# Fitting a nanobody to a putative transcriptional regulator

A proline on one of the target's strands sits at the heart of this site, ringed by nonpolar and aromatic side chains from the binder. The target is a putative transcriptional regulator from Gammaproteobacteria, possibly just one domain of it, and the binder is a nanobody. All structures and effects on binding here are computed rather than measured, so they may be mistaken.

Target sequence: MKPDTENTTSTSVKAIEHRSPCPIARSLDLMGDRWTLLIMRDALFLKGRTFADFCASRERIPTNLLSDRLRKLVGLGLLDKVPYQERPPRFEYIPTERGKALKPMLRAMKVFGEQHLDGHTKT

Starting nanobody: QVQLVESGGGLVQAGGSLRLSCAASGAIDILYTMTWFRQAPGKEREFVAAVNRLTGSATYLPSVKGRFTISRDNAKNTVYLQMSSLKPEDTAVYYCGGFNTASKSDPDTKMYWGQGTQVTVSS

Computed backbone of the complex, before any changes:
Amino acid sequence: MKPDTENTTSTSVKAIEHRSPCPIARSLDLMGDRWTLLIMRDALFLKGRTFADFCASRERIPTNLLSDRLRKLVGLGLLDKVPYQERPPRFEYIPTERGKALKPMLRAMKVFGEQHLDGHTKT
Amino acid sequence: QVQLVESGGGLVQAGGSLRLSCAASGAIDILYTMTWFRQAPGKEREFVAAVNRLTGSATYLPSVKGRFTISRDNAKNTVYLQMSSLKPEDTAVYYCGGFNTASKSDPDTKMYWGQGTQVTVSS
Repeated sequence: MKPDTENTTSTSVKAIEHRSPCPIARSLDLMGDRWTLLIMRDALFLKGRTFADFCASRERIPTNLLSDRLRKLVGLGLLDKVPYQERPPRFEYIPTERGKALKPMLRAMKVFGEQHLDGHTKT
Repeated sequence: QVQLVESGGGLVQAGGSLRLSCAASGAIDILYTMTWFRQAPGKEREFVAAVNRLTGSATYLPSVKGRFTISRDNAKNTVYLQMSSLKPEDTAVYYCGGFNTASKSDPDTKMYWGQGTQVTVSS
């Protein structure tokens, strides 16, 4: 017995809240590009705060991408854009408590990289 | 059009407390971050605190951390600065400010400021 095609039109508004309920997938939707987690690494562990600090990273993120990624990180509540000078206005990008929650994940990525991506060296 | 109006300043004895308010009106939906700066006589304005209106995340000048608390009441479009354990060096005009964090670069960020409220801490 087949259901009446209700799935074809009536509720097919295609409400796309997110692609998957999996927490890992939801995290990747926010930060799964090549640059976002490196900016957070610098902010959380290397005391990067200003646009110039992030520009000076070893990976040399292009400035247009850096601008876009900082705006995204602020919009996601992972960094706060905080003024420290009025004239001219200058800003620091400060990790939030939500942003600091990324520390264990970044530490785990570092351990994996050290042990499995450069790991032909015997101990 | 954005207007910011501070209130709650006054004279208080050292060790005392004061609560500043900043009422925002007009096109305030663009103000994602609200901040307090202060200016002591003969000095430059200095950052005191900032709060993200969407997340409530807060950042503080180190010398006021633990004594001052910034908060928001989005239903009233108001940001507060609760000041405790006040010291004579906290004497200043306190300015409420706000800006849109959606800008892609620091030079494009427009800051909005109130008129200021005087806080005087006597010994």

Numbering is sequential along each chain, with no antibody scheme. The proline is target P83, and at the start the binder's T35, F37, F47, F99 and M111 surround it. CDR2 lies against target D80 and V82, while CDR3 stretches from target F91 to the helix carrying R71 and V74. Each design is built on the running best and compared with it.

## Design 1: A102→V

A102→V, in CDR3, is expected to leave affinity about the same. Alanine only grazes target R71, and valine does no more. Its extra methyl groups apparently fall short of any useful surface, so A102 stays.

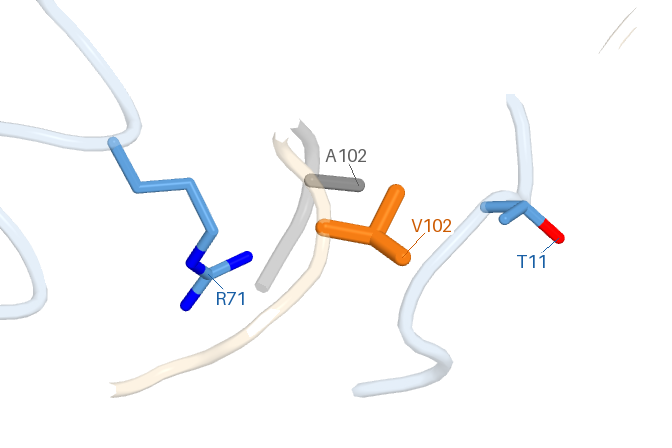
A102→V near target T11 and R71, with the old side chain gray, the new one orange and target residues blue. Each close-up shows one of several predicted models, with close polar atoms joined by dashes; only those that persist from model to model count as bonds in the text.

## Design 2: T59→M

The CDR2 mutation T59→M is expected to reduce affinity. Threonine rests against target V82, whereas the methionine variant cannot be placed on the target with confidence. A long, flexible side chain may suit this spot less well than a compact one, but there are no reliable new contacts to confirm that. T59 is retained.

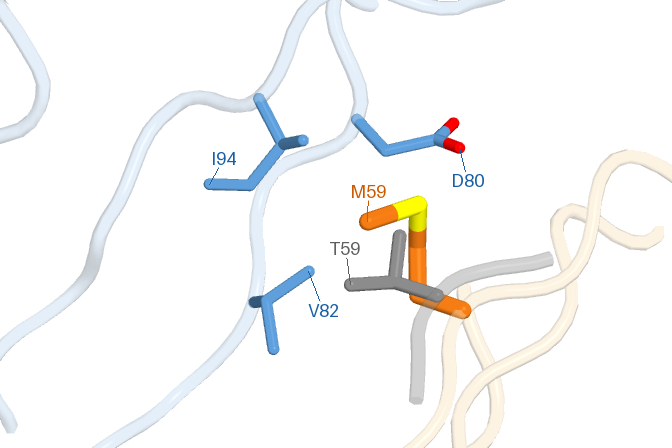
T59→M with target D80, V82 and I94.

## Design 3: T59→I and F99→Y

Together, T59→I in CDR2 and F99→Y in CDR3 are expected to reduce affinity. In the running best, T59 touches target V82 and F99 lies against target K81, P83 and F91. The variant has no dependable binding pose. Isoleucine removes a hydroxyl at one position and tyrosine adds one in largely nonpolar surroundings at the other. Either could be responsible, and neither is kept.

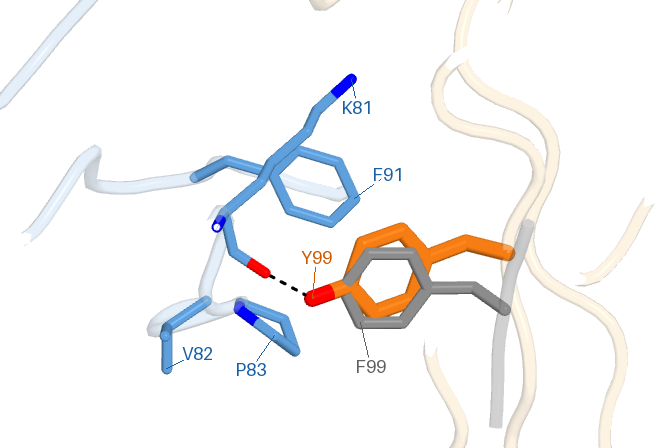
F99→Y with target K81, V82, P83 and F91.

## Design 4: T109→R

A large reduction in affinity is expected from T109→R in CDR3. Threonine hydrogen-bonds to target K81 and sits against target F91, and with arginine the binding pose becomes uncertain. A plausible reading is that a long, positive side chain is both too bulky for this space and unwelcome beside a lysine. The running best keeps T109.

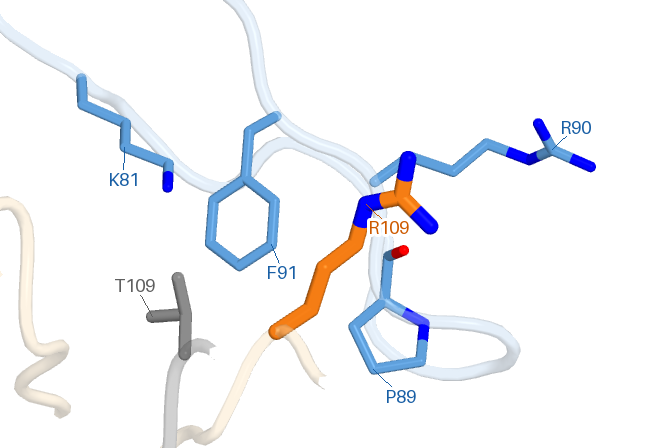
T109→R with target K81, P89, R90 and F91.

## Design 5: T35→V

With T35→V in CDR1, no real change in affinity is expected. Both residues lean on target P83. Valine has nearly the shape of threonine, with a methyl in place of the hydroxyl, which suggests that shape matters more here than polarity. T35 remains.

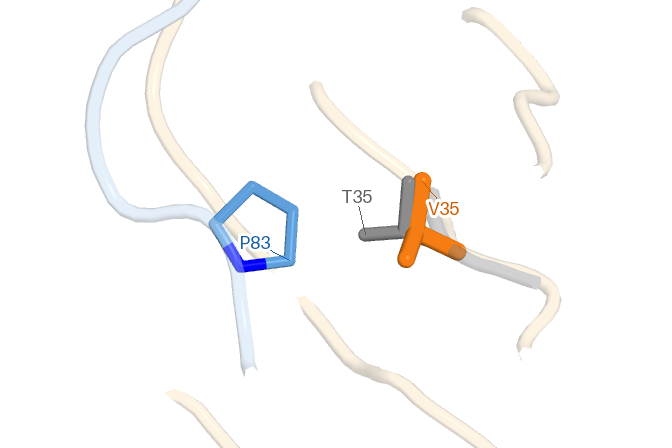
T35→V beside target P83.

## Design 6: K104→W

K104→W, in CDR3, is expected to reduce affinity sharply. The lysine lies along target R71, despite their like charges, and makes a backbone hydrogen bond to target S67. Tryptophan removes the charge repulsion, yet the variant yields no trustworthy pose. Its rigid double ring may not fit where a slender, flexible chain does. K104 is carried forward.

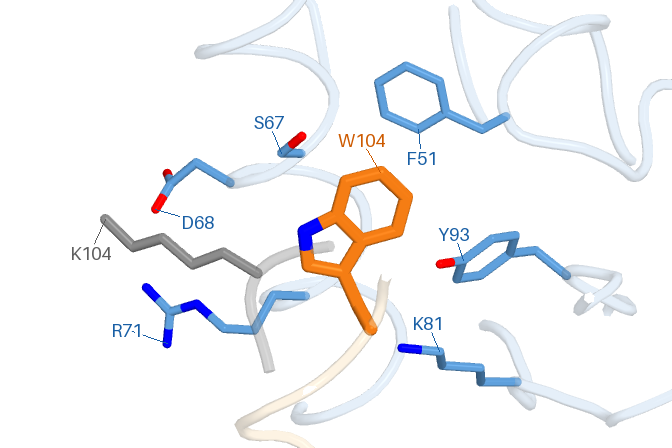
K104→W, with the variant laid onto the earlier design's pose, near target S67, R71, K81 and Y93.

## Design 7: A102→L

A102→L is expected to enhance affinity. Where alanine just brushes target R71, leucine settles against both R71 and V74 on the helix. It reaches one carbon farther than valine, probably enough to cover the target's valine and the nonpolar stem of its arginine. This design becomes the running best.

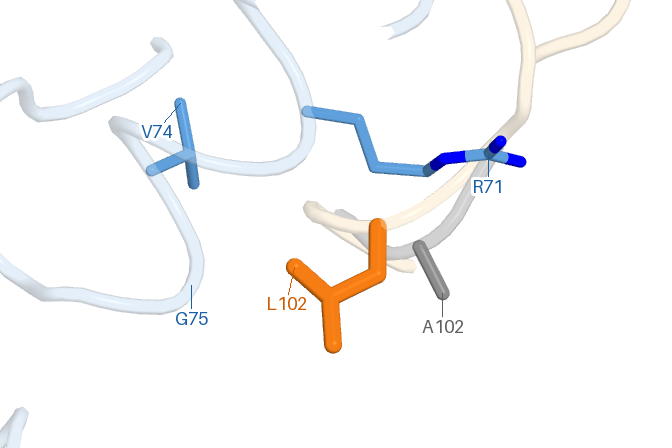
A102→L with target R71, V74 and G75.

## Design 8: I30→R and Y32→H

The CDR1 pair I30→R and Y32→H is expected to enhance affinity. Neither position makes lasting contact with the target before or after, so the contacts do not explain the gain. An indirect effect on loop shape is possible, and the two mutations cannot be credited separately. Both join the running best.

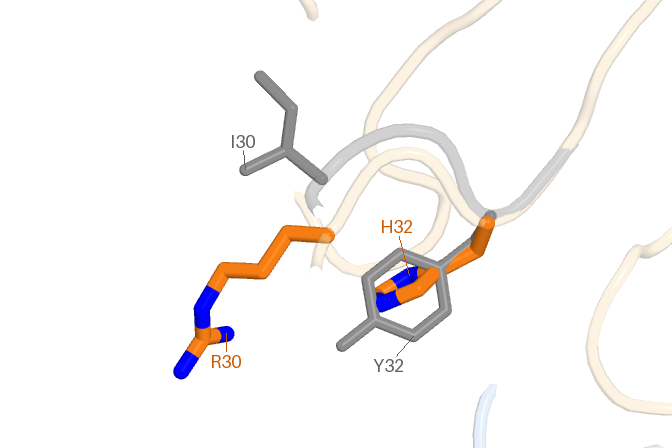
I30→R and Y32→H, with no target residue close enough to be drawn.

## Design 9: S57→A and T59→R

Combining S57→A and T59→R in CDR2 is expected to reduce affinity greatly. Serine hydrogen-bonds to target D80, which alanine hardly reaches. Arginine keeps threonine's contact with target V82, extends to D80 and I94, and forms a salt bridge with D80.

The new contacts look attractive, but an exposed salt bridge must pay for displacing water and ordering a long side chain. The loss could come from the missing serine hydroxyl, the larger residue at 59, or both. Neither mutation is adopted.

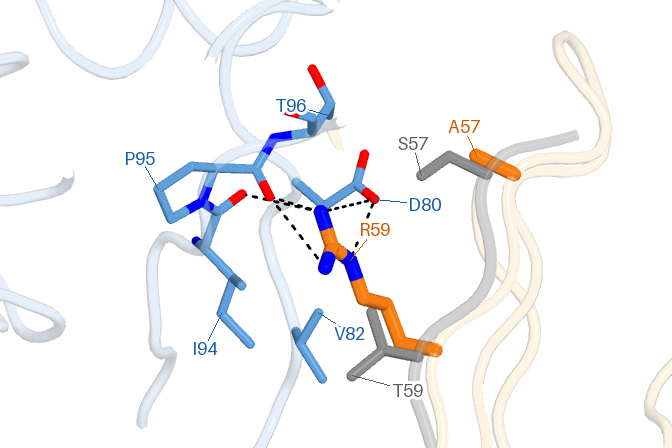
S57→A and T59→R with target D80, V82 and I94.

## Design 10: L102→D

Affinity is expected to stay roughly level with L102→D. Aspartate gives up leucine's packing on target R71 and V74 and only skims R71, while the binder's N52 picks up a hydrogen bond to target D80. That bond, or a loose attraction to the arginine, may offset the lost packing. Position 102 therefore does not seem to demand a hydrophobic residue, though L102 stays in the running best.

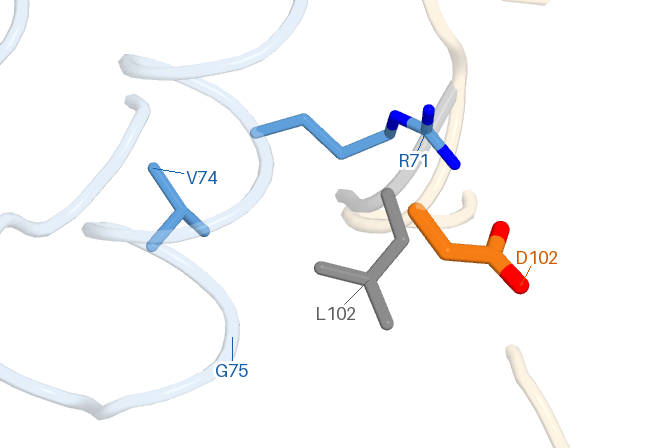
L102→D with target R71, V74 and G75.

## Design 11: S57→R and L102→Y

S57→R in CDR2 with L102→Y in CDR3 is expected to reduce affinity by a wide margin. Arginine trades serine's hydrogen bond to target D80 for a salt bridge and also touches target T96. Tyrosine lies on target V74 and G75, losing leucine's contact with R71.

Elsewhere, a salt bridge that the running best makes between binder D106 and target K81 disappears. The larger side chains may shift the binder enough to break it, but the blame cannot be divided between them. Both are dropped.

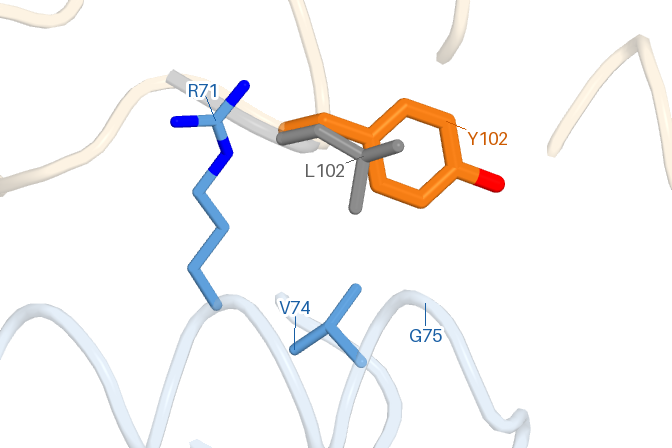
L102→Y with target R71, V74 and G75.

## Design 12: D106→N

The CDR3 mutation D106→N is expected to reduce affinity. Aspartate forms the salt bridge with target K81, hydrogen-bonds to target Y93 and nestles against F91 and Y93. Asparagine holds none of these contacts steadily. Since the two are almost the same size, the negative charge is probably what anchors this part of the loop. D106 is kept.

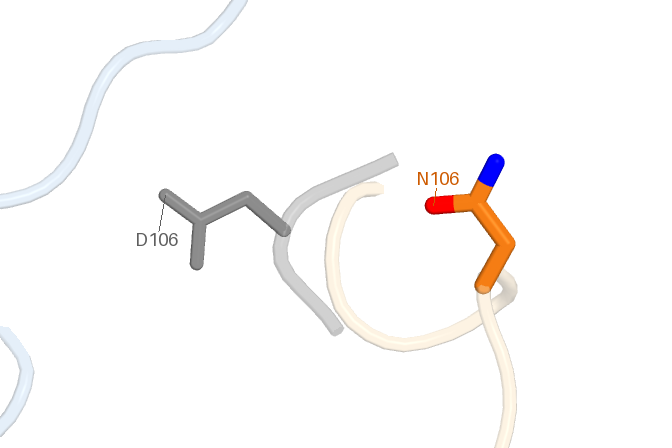
D106→N, with the old binder laid onto the new pose and no target residue close enough to be drawn.

## Design 13: T101→F

Reduced affinity is expected for T101→F in CDR3. Threonine sits on target V74, and phenylalanine covers both V74 and G75. However, the binder's neighboring L102 loses its own contact with V74. The ring seems to compete with the leucine for the same patch of helix, and T101 stays.

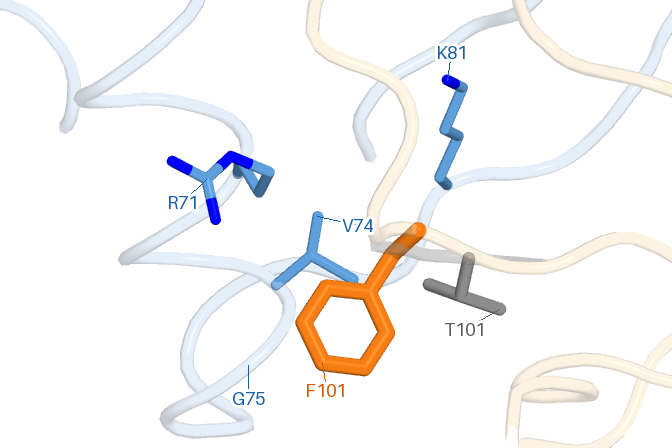
T101→F with target R71, V74, G75 and K81.

## Design 14: T101→P

T101→P is expected to enhance affinity. Proline preserves threonine's contact with target V74 and also touches target K81. Its compact ring probably fits without crowding its neighbor, and its restricted backbone may help hold CDR3 in shape. P101 enters the running best.

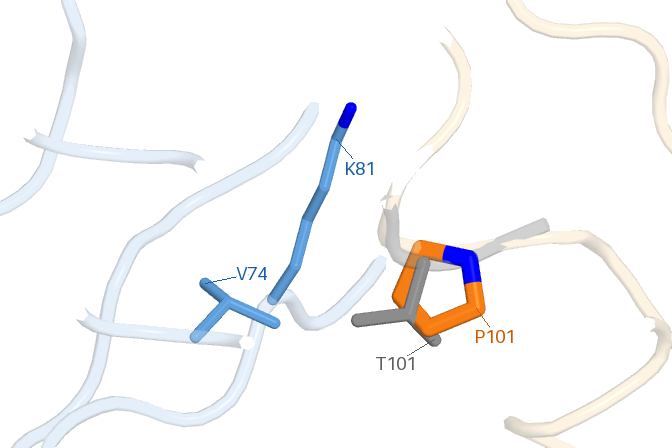
T101→P with target V74 and K81.

## Design 15: P107→A

For P107→A in CDR3, the expectation is enhanced affinity. Neither residue has a persistent target contact, but the binder's T109 now packs against target K81. Removing proline's constraint may let this stretch of the loop settle closer to the lysine. A107 is carried forward.

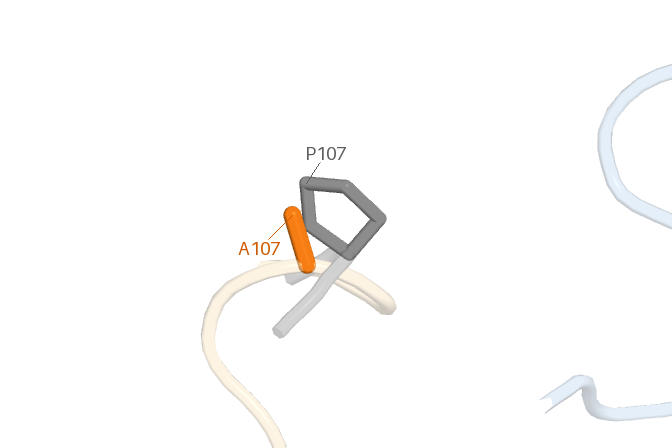
P107→A, with no target residue close enough to be drawn.

## The best design

The best design overall combines I30→R, Y32→H, T101→P, A102→L and P107→A. It is expected to enhance affinity greatly over the starting nanobody, and its interface is modelled with confidence. In this complex P101 and L102 both rest on target V74, although the contact between P101 and target K81 does not persist.

Final nanobody: QVQLVESGGGLVQAGGSLRLSCAASGAIDRLHTMTWFRQAPGKEREFVAAVNRLTGSATYLPSVKGRFTISRDNAKNTVYLQMSSLKPEDTAVYYCGGFNPLSKSDADTKMYWGQGTQVTVSS

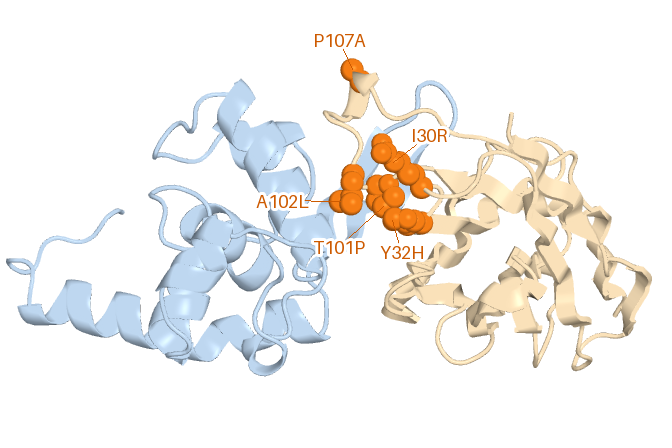
The whole final complex, with the target pale blue, the binder pale orange and side chains that differ from the start as orange spheres.

## What this target wants from a binder

The predictions favor a nonpolar and aromatic cover over target P83 and F91, supplied by binder F37, F99 and M111, with threonine or valine at 35. Binder F47 covers target V82, while R45 pairs with target E86 and W113 lies against it. Of these positions only 35 is varied on its own, so the case for the rest comes mainly from the modelled contacts.

Around target K81 and Y93, the predictions favor a negative charge at binder 106 and a small hydrogen-bonding residue, threonine, at 109. At target D80 and V82 they favor the compact S57 and T59. Against the helix, they favor proline at 101, leucine or a comparably rated aspartate at 102, and the original lysine over tryptophan at 104. Away from direct contact, they favor alanine at 107 and the R30 and H32 pair.

The changes to avoid, on these predictions, are neutralizing D106, placing arginine at 109, lengthening the side chain at 59, and putting large rings at 101 or 104. New contacts alone are a poor guide: both designs that add an arginine salt bridge to target D80, each alongside another mutation, are expected to reduce affinity greatly.